A methionine on a helix near the start of the target, HpcH/HpaI aldolase, lay against the second helix of a 71-residue minibinder. The binder's first helix, rich in arginine and lysine, ran along a neighboring surface dotted with acidic residues.

Target sequence: MTDVTLRRTQLATPASDEKMMHSAADSDADEVFLDLEDSVAPNAKPDARAPLIKAAREEDWSDKVLSFRMNGIDTKWWYDDLITVVGEAGEFIDDIIVPKVKSASDVHTVENLLAQVEENNGLEVGGIGLEPQIEDGEGIHNVHDIAHASDRLSSIIFGPGDYSAAMGTPGLDIGQFPEYPGHYWHHALSECNSAAKSAGVPCLDGPYADIEDSDGFRESAENANMIGCDGKWAIHPSQIEIGNEVFAPDPETAERAKRIVDAYAEAMEEGKGAVSVDGQMVDEATNKMAQDIVETAEAAGIL

Starting binder: MELSRADQRHRRKRKIKLRKVGLPPDSPPRRRRSSWSPEEEKEYAKNFARQNSGMALRLGLTPEKIERIRE

This is the structural model for those sequences.
């Protein structure tokens, strides 16, 4: 089964920088997003559309999910981001990241314009997906409605930096409170995951800021994975390999899951409702979990 | 197993991307083998910081921090 889409890592790439976009296309990230939003200075946002379009058309994205992040619908740039980029490069773009989504109404606003742009440019209407980024208290409050707002949803993304700013947490460092004994956005990330899973889409964690701290990135990714997230943003190439490892099953777990799936399938062909594998009774629920592991492992090349 | 709507969209887009590079639309995923030298990784971080963007500031990617990590 080679059709399950991996989203273990998303490499953030400023669309204003052609060299960085070329490097991102050569990377091992499962997804790359070309950014018009917070990684591009305000005065450079309109000018970044042309290099984005060029990279989308010229680089080889066949091994990746290719996304771009538009500017938010509360800015003066958002509709021209959509019209221009989708109009000229939409055939190569999988998804659009919509930042700072607060409600299902925001999703409807974007999808209605996107449908017109697709139609007017000879693209399949509904062919480009949306990845809402949830970054404040209002977005968290509405995240279940957001996740179900459109058939275009491809993921739910948590934005910890904007979230922390919007919540008014003390300090300027993302998550750097050595005296705080907990994970202070755990609830928000868990709500995003719950909403994403109820809608049948992946949940993606946002960035880890300290690019020299590979151990910290791994811990952050492992925490997101334990919550149920399917991937995490990378802002530095060193984070890609770690993220790809964390969000894939280890080989032993993959092999065990494969044995469970095979044995359960044989038992069901014999009319049994359960089977014992390695001393563990396997029922339908256990088989379903094992199937998910096998699918990810096969897509990742581990099986 | 049934593909999600998102996976179905990606499959269709992937066919277009494969055709662009001259490969059959049903080609299996290729293994990626690219690696980055330490110098390339550092240069990526420096280019990100040079954007002087809101995201760089929220992530603490300042010129001072980049000077500290270069080799």
């Amino acid at each position: 089964m080679t059709d399950v889409t991996l989203r273990r890592t998303q490499l953030a790439t400023p669309a204003s920088d052609e060299k960085m976009m070329h490097s991102a296309a050569d990377s091992d990230a499962d997804e790359v997003f070309l950014d018009l939003e917070d990684s591009v200075a305000p005065n450079a946002k309109p000018d970044a559309r042309a290099p984005l379009i060029k990279a989308a058309r010229e680089e080889d994205w066949s091994d990746k999910v290719l996304s771009f992040r538009m500017n938010g619908i509360d800015t003066k740039w958002w509709y021209d981001d959509l019209i221009t980029v989708v109009g000229e490069a939409g055939e190569f773009i999988d998804d659009i990241i919509v930042p700072k989504v607060k409600s299902a109404s925001d999703v409807h606003t974007v999808e209605n314009l996107l449908a017109q742009v697709e139609e007017n440019n000879g693209l399949e209407v509904g062919g480009i997906g949306l990845e809402p980024q949830i970054e404040d208290g209002e977005g968290i409050h509405n995240v279940h409605d957001i996740a179900h707002a459109s058939d275009r949803l491809s993921s739910i993304i948590f934005g910890p930096g904007d979230y922390s700013a919007a919540m008014g947490t003390p300090g300027l460092d993302i998550g750097q409170f050595p005296e705080y004994p907990g994970h202070y956005w755990h609830h928000a990330l868990s709500e995003c995951n719950s909403a994403a899973k109820s809608a049948g889409v992946p949940c993606l964690d946002g960035p880890y800021a300290d690019i020299e701290d590979s151990d910290g990135f791994r811990e952050s990714a492992e925490n997101a994975n334990m919550i149920g997230c399917d991937g995490k943003w990378a802002i530095h190439p060193s984070q890609i390999e770690i993220g790809n490892e964390v969000f894939a099953p280890d080989p032993e777990t993959a092999e065990r899951a494969k044995r469970i799936v095979d044995a359960y399938a044989e038992a069901m062909e014999e009319g049994k409702g359960a089977v014992s594998v390695d001393g563990q009774m396997v029922d339908e629920a256990t088989n379903k979990m094992a199937q998910d592991i096998v699918e990810t492992a096969e897509a990742a090349g581990i099986l | 197993m049934e593909l999600s709507r998102a996976d179905q969209r990606h499959r269709r887009k992937r066919k277009i991307k494969l055709r662009k590079v001259g490969l059959p639309p049903d080609s299996p995923p290729r293994r990626r083998r690219s690696s980055w030298s330490p110098e390339e990784e550092k240069e990526y971080a420096k280019n990100f910081a040079r954007q002087n963007s809101g995201m760089a500031l929220r992530l603490g990617l300042t010129p001072e921090k980049i000077e500290r990590i270069r080799e």

All structures and binding outcomes here were computed, and none was checked by experiment. Each variant was built from the best design so far, the incumbent, and compared with it.

Under Y44->W, the binder's predicted affinity moved upward. In the second helix, tyrosine had rested against target L11, M20 and P237 and hydrogen-bonded to T13 and the A12 backbone. Tryptophan gave up those bonds but touched all the same residues, suggesting that a broader ring suited this largely nonpolar pocket. This variant became the incumbent.

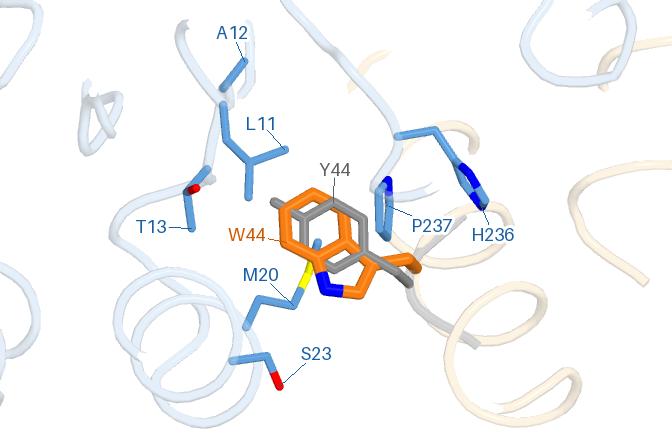
Y44->W, with the old side chain in gray, the new one in orange and target residues including L11, M20 and P237 in blue. Each close-up shows one of several predicted models, with close polar atoms joined by dashes; the description keeps to bonds found in a majority of the models.

Next came W44->H with I69->W, and predicted affinity worsened. Histidine kept target M20 and P237 but no longer reached L11, A12 or T13, while position 69, in the binder's third helix, met target I211 either way. An underfilled pocket was the likelier cause, though neither mutation was tested alone.

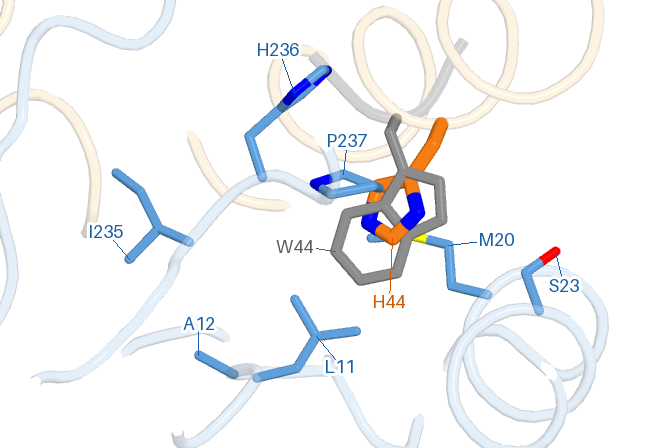
W44->H among target L11, A12, M20 and P237.

The takeaway for D7->L with K13->Y was that predicted binding deteriorated sharply. In the first helix, D7 had hydrogen-bonded to target T5, and K13 to the backbone of target G90 and I93. The variant could not be placed reliably, so its new contacts were unknown. Losing those polar anchors may have unseated the helix.

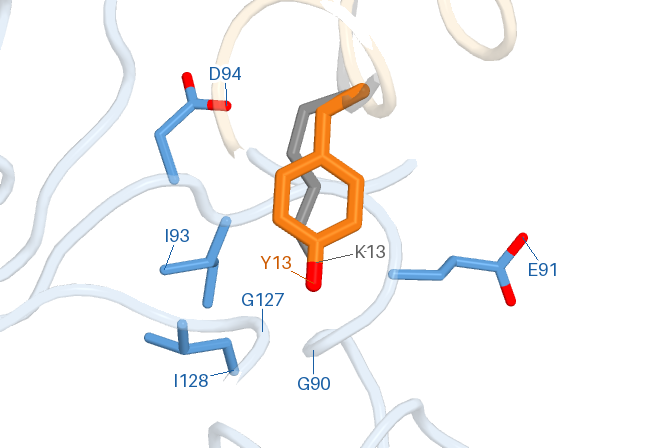
K13->Y beside target G90, I93 and D94.

Q51->H with A56->L was likely a large improvement in modelled binding. In the second helix, Q51 had simply touched target S39; histidine lay against P14 and hydrogen-bonded to D17 and the S39 backbone. Leucine reached target A209, where alanine had made no lasting contact. Binder W44 also gained a hydrogen bond to the target's I235 backbone. Either mutation or both may have seated the helix better, and both passed into the new incumbent.

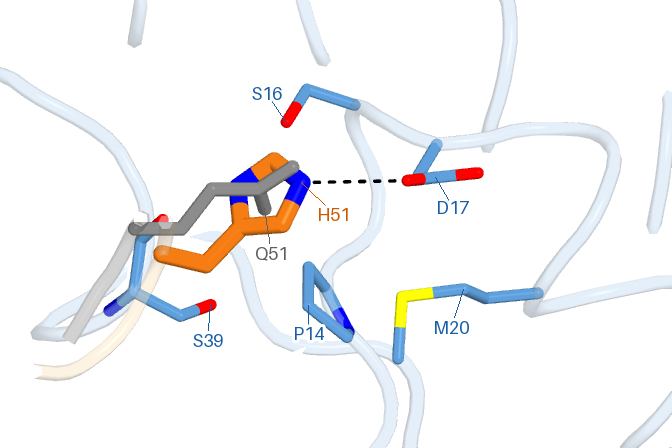
Q51->H near target P14, D17 and S39.

Per the model, R30->D with W44->A probably lowered affinity by a wide margin. Loop residue R30 had formed a salt bridge with target D60 and a hydrogen bond to S62; aspartate lost both and put its negative charge near target D63. Alanine at binder position 44 kept only target P237. Charge repulsion and an emptied pocket could each have contributed.

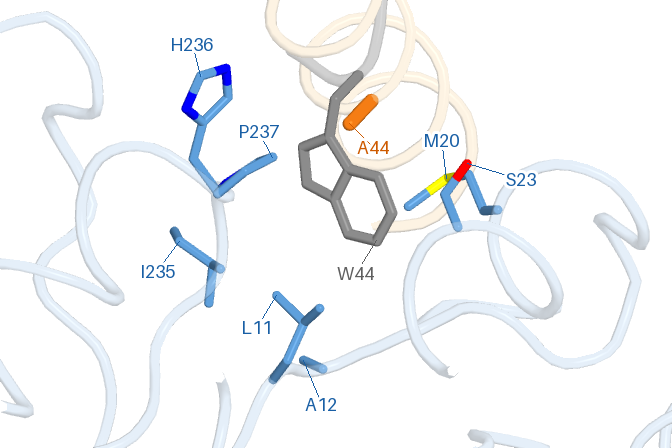
W44->A among target L11, M20, I235 and P237.

When R32->Q went into the binder, predicted affinity held. The loop arginine had formed salt bridges with target D60 and D63, whereas glutamine only grazed D28. Arginine had also sat near the target's positive K64, which may have offset its attractions. The incumbent stayed.

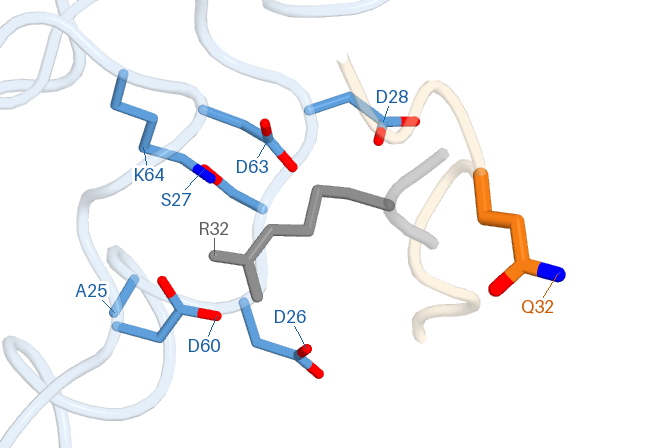
R32->Q near target D28, D60, D63 and K64.

Under R9->E with K20->H, computed affinity moved downward. In the first helix, R9 had hydrogen-bonded to target S154 and the backbone of D151 through L153, and K20 to the backbone of target R57 through E59. Neither replacement kept a stable contact, and the binder shifted on the target. Backbone carbonyls welcome long, positive hydrogen-bond donors, a role that glutamate cannot fill and for which histidine was perhaps too short.

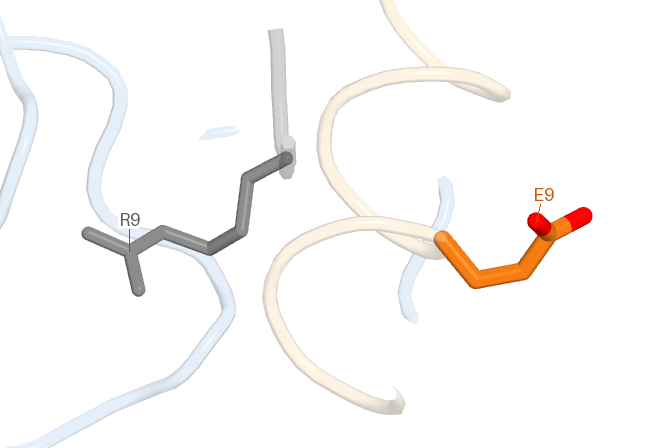
R9->E, with the old binder laid onto the new pose and no target residue close enough to draw.

With R5->F and R11->E in the first helix, predicted affinity was maintained. Phenylalanine still leaned on target D151 but without arginine's salt bridge, and glutamate lost the pairing that R11 had made with target D3. These bridges apparently added little, as is common where water competes for surface charges. Neither mutation was kept.

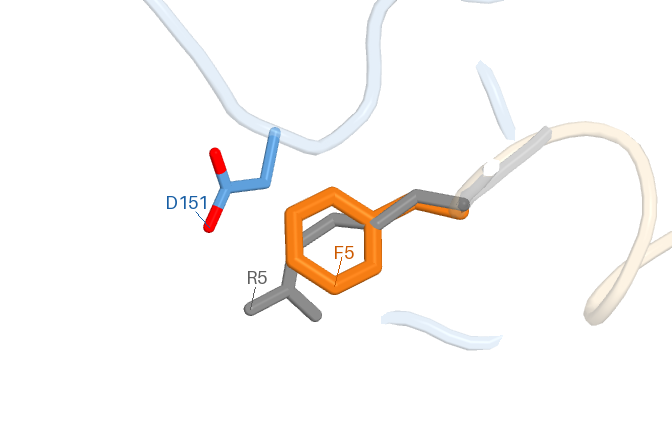
R5->F beside target D151.

For R12->K with A45->G, the takeaway was that modelled binding held steady. Lysine preserved the first helix's salt bridge to target E124. In the second helix, alanine had rested on target I211, while glycine only brushed I211 and H236. The conserved charge and the small size of the lost contact may explain the tie, which left the incumbent in place.

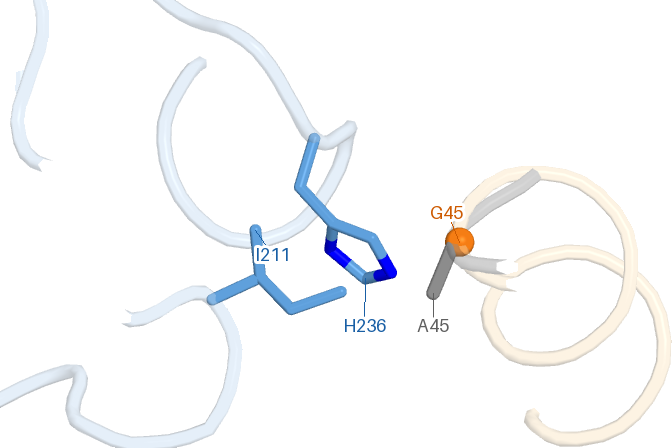
A45->G near target I211 and H236.

R32->A was likely a wash for predicted affinity. Alanine touched target D28 and gave up the salt bridges to D60 and D63. It was not adopted, but together with the glutamine variant it suggested that this loop arginine was dispensable, however well connected it looked.

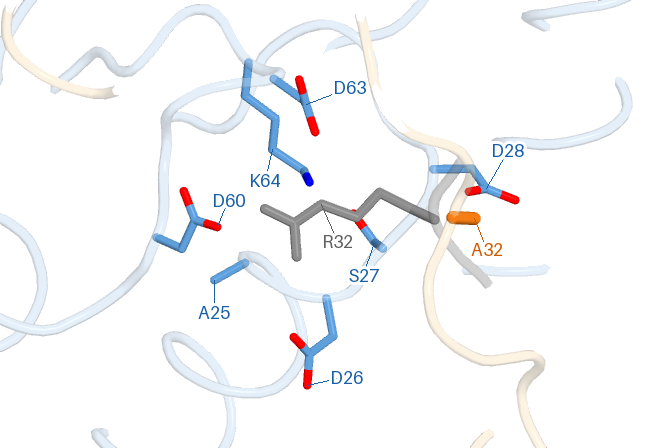
R32->A near target D28, D60 and D63.

Per the model, E41->K with M55->L probably did not alter affinity. Binder position 41 hydrogen-bonded to target H236 through its backbone before and after, which could explain why reversing its charge was tolerated. Farther along the second helix, methionine had touched target I235, whereas leucine merely skimmed D38. The incumbent stood.

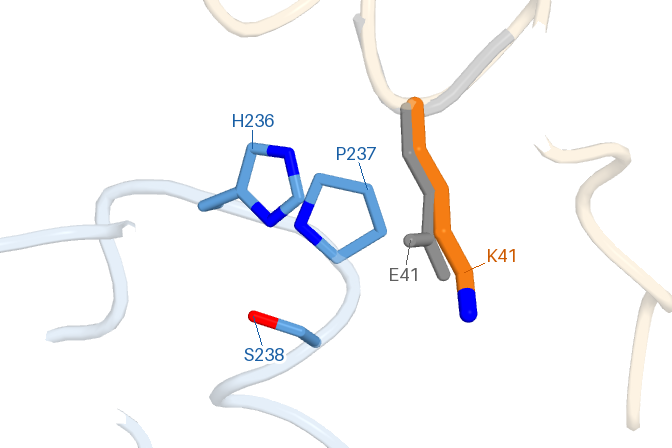
E41->K beside target H236, P237 and S238.

When F48->V and G60->K went into the binder, predicted affinity fell steeply. F48, a helical turn from W44, had lain against target A12, M20 and I235; valine met I211 and I235 instead. Binder W44 also lost its hydrogen bond, and H51 its contact with target P14. In the following loop, glycine had grazed target I174, and lysine found no lasting partner. Removing the aromatic ring plausibly loosened its neighbors, although replacing a flexible loop glycine could also have hurt.

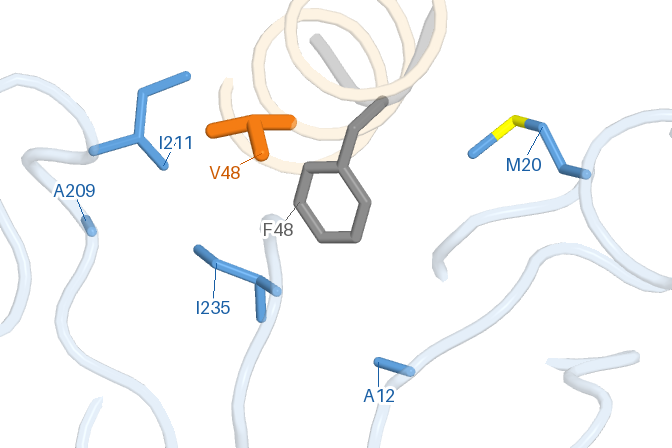
F48->V among target A12, M20, I211 and I235.

Under R30->P with N47->D, expected affinity did not move appreciably. Proline traded the loop arginine's bonds to target D60 and S62 for contact with D63. In the second helix, aspartate stayed against target M20 as asparagine had, despite the like charge of nearby target D17. The pair was not kept, but it hinted that losing R30 was not in itself what had sunk the variant with R30->D and W44->A.

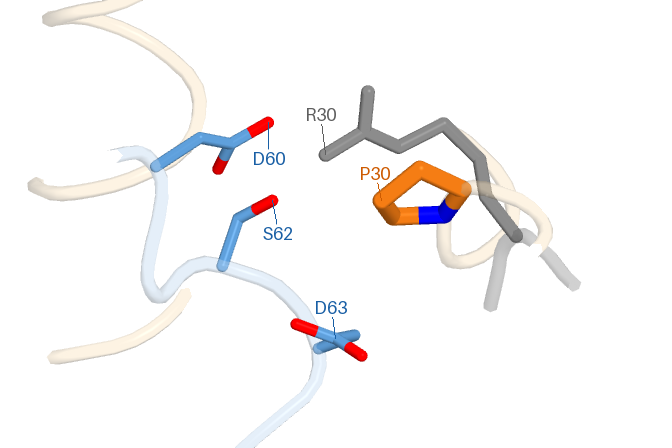
R30->P near target D60, S62 and D63.

Next came P28->S with N52->Y, and predicted affinity was maintained. The loop proline had only brushed target M1, and serine made no persistent contact. In the second helix, N52 had touched target S39; tyrosine added P14, D38 and a hydrogen bond to D35. Binder R14, R30 and R33 lost polar contacts elsewhere, perhaps cancelling the gain, but the contacts did not clearly explain the tie.

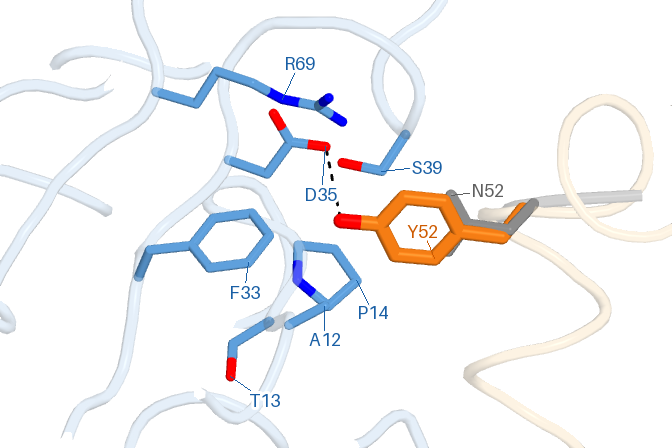
N52->Y among target P14, D35 and S39.

The best design overall therefore carried Y44->W, Q51->H and A56->L. It ranked far above the start in predicted binding, and its interface was modelled with confidence.

Final binder: MELSRADQRHRRKRKIKLRKVGLPPDSPPRRRRSSWSPEEEKEWAKNFARHNSGMLLRLGLTPEKIERIRE

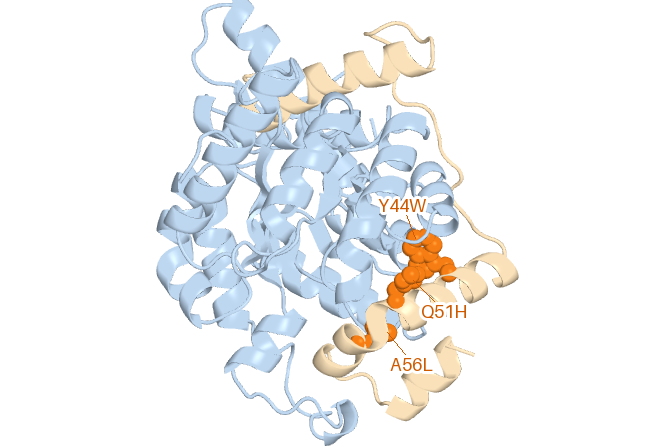
The final complex, with the target in pale blue, the binder in pale orange and the side chains from Y44->W, Q51->H and A56->L as orange spheres.

For this target, the predictions favored large aromatic side chains on the binder's second helix: tryptophan at 44, among target L11, M20 and P237, and phenylalanine at 48, against target A12, M20 and I235. They also favored, as a pair, a hydrogen-bonding histidine at 51 near target D17 and a leucine at 56 reaching target A209. On the first helix, they favored keeping D7 beside target T5 and the long, positive donors R9, K13 and K20 against the target's backbone, although these were tested only in pairs.

Binder positions 5, 11, 32 and 41 tolerated the loss or reversal of their charge, and a larger side chain at 52 brought no evident reward. The changes to avoid, each seen alongside another mutation, were shrinking the aromatics at 44 and 48 and replacing the first-helix side chains at 7, 9, 13 and 20 that gripped the target's backbone.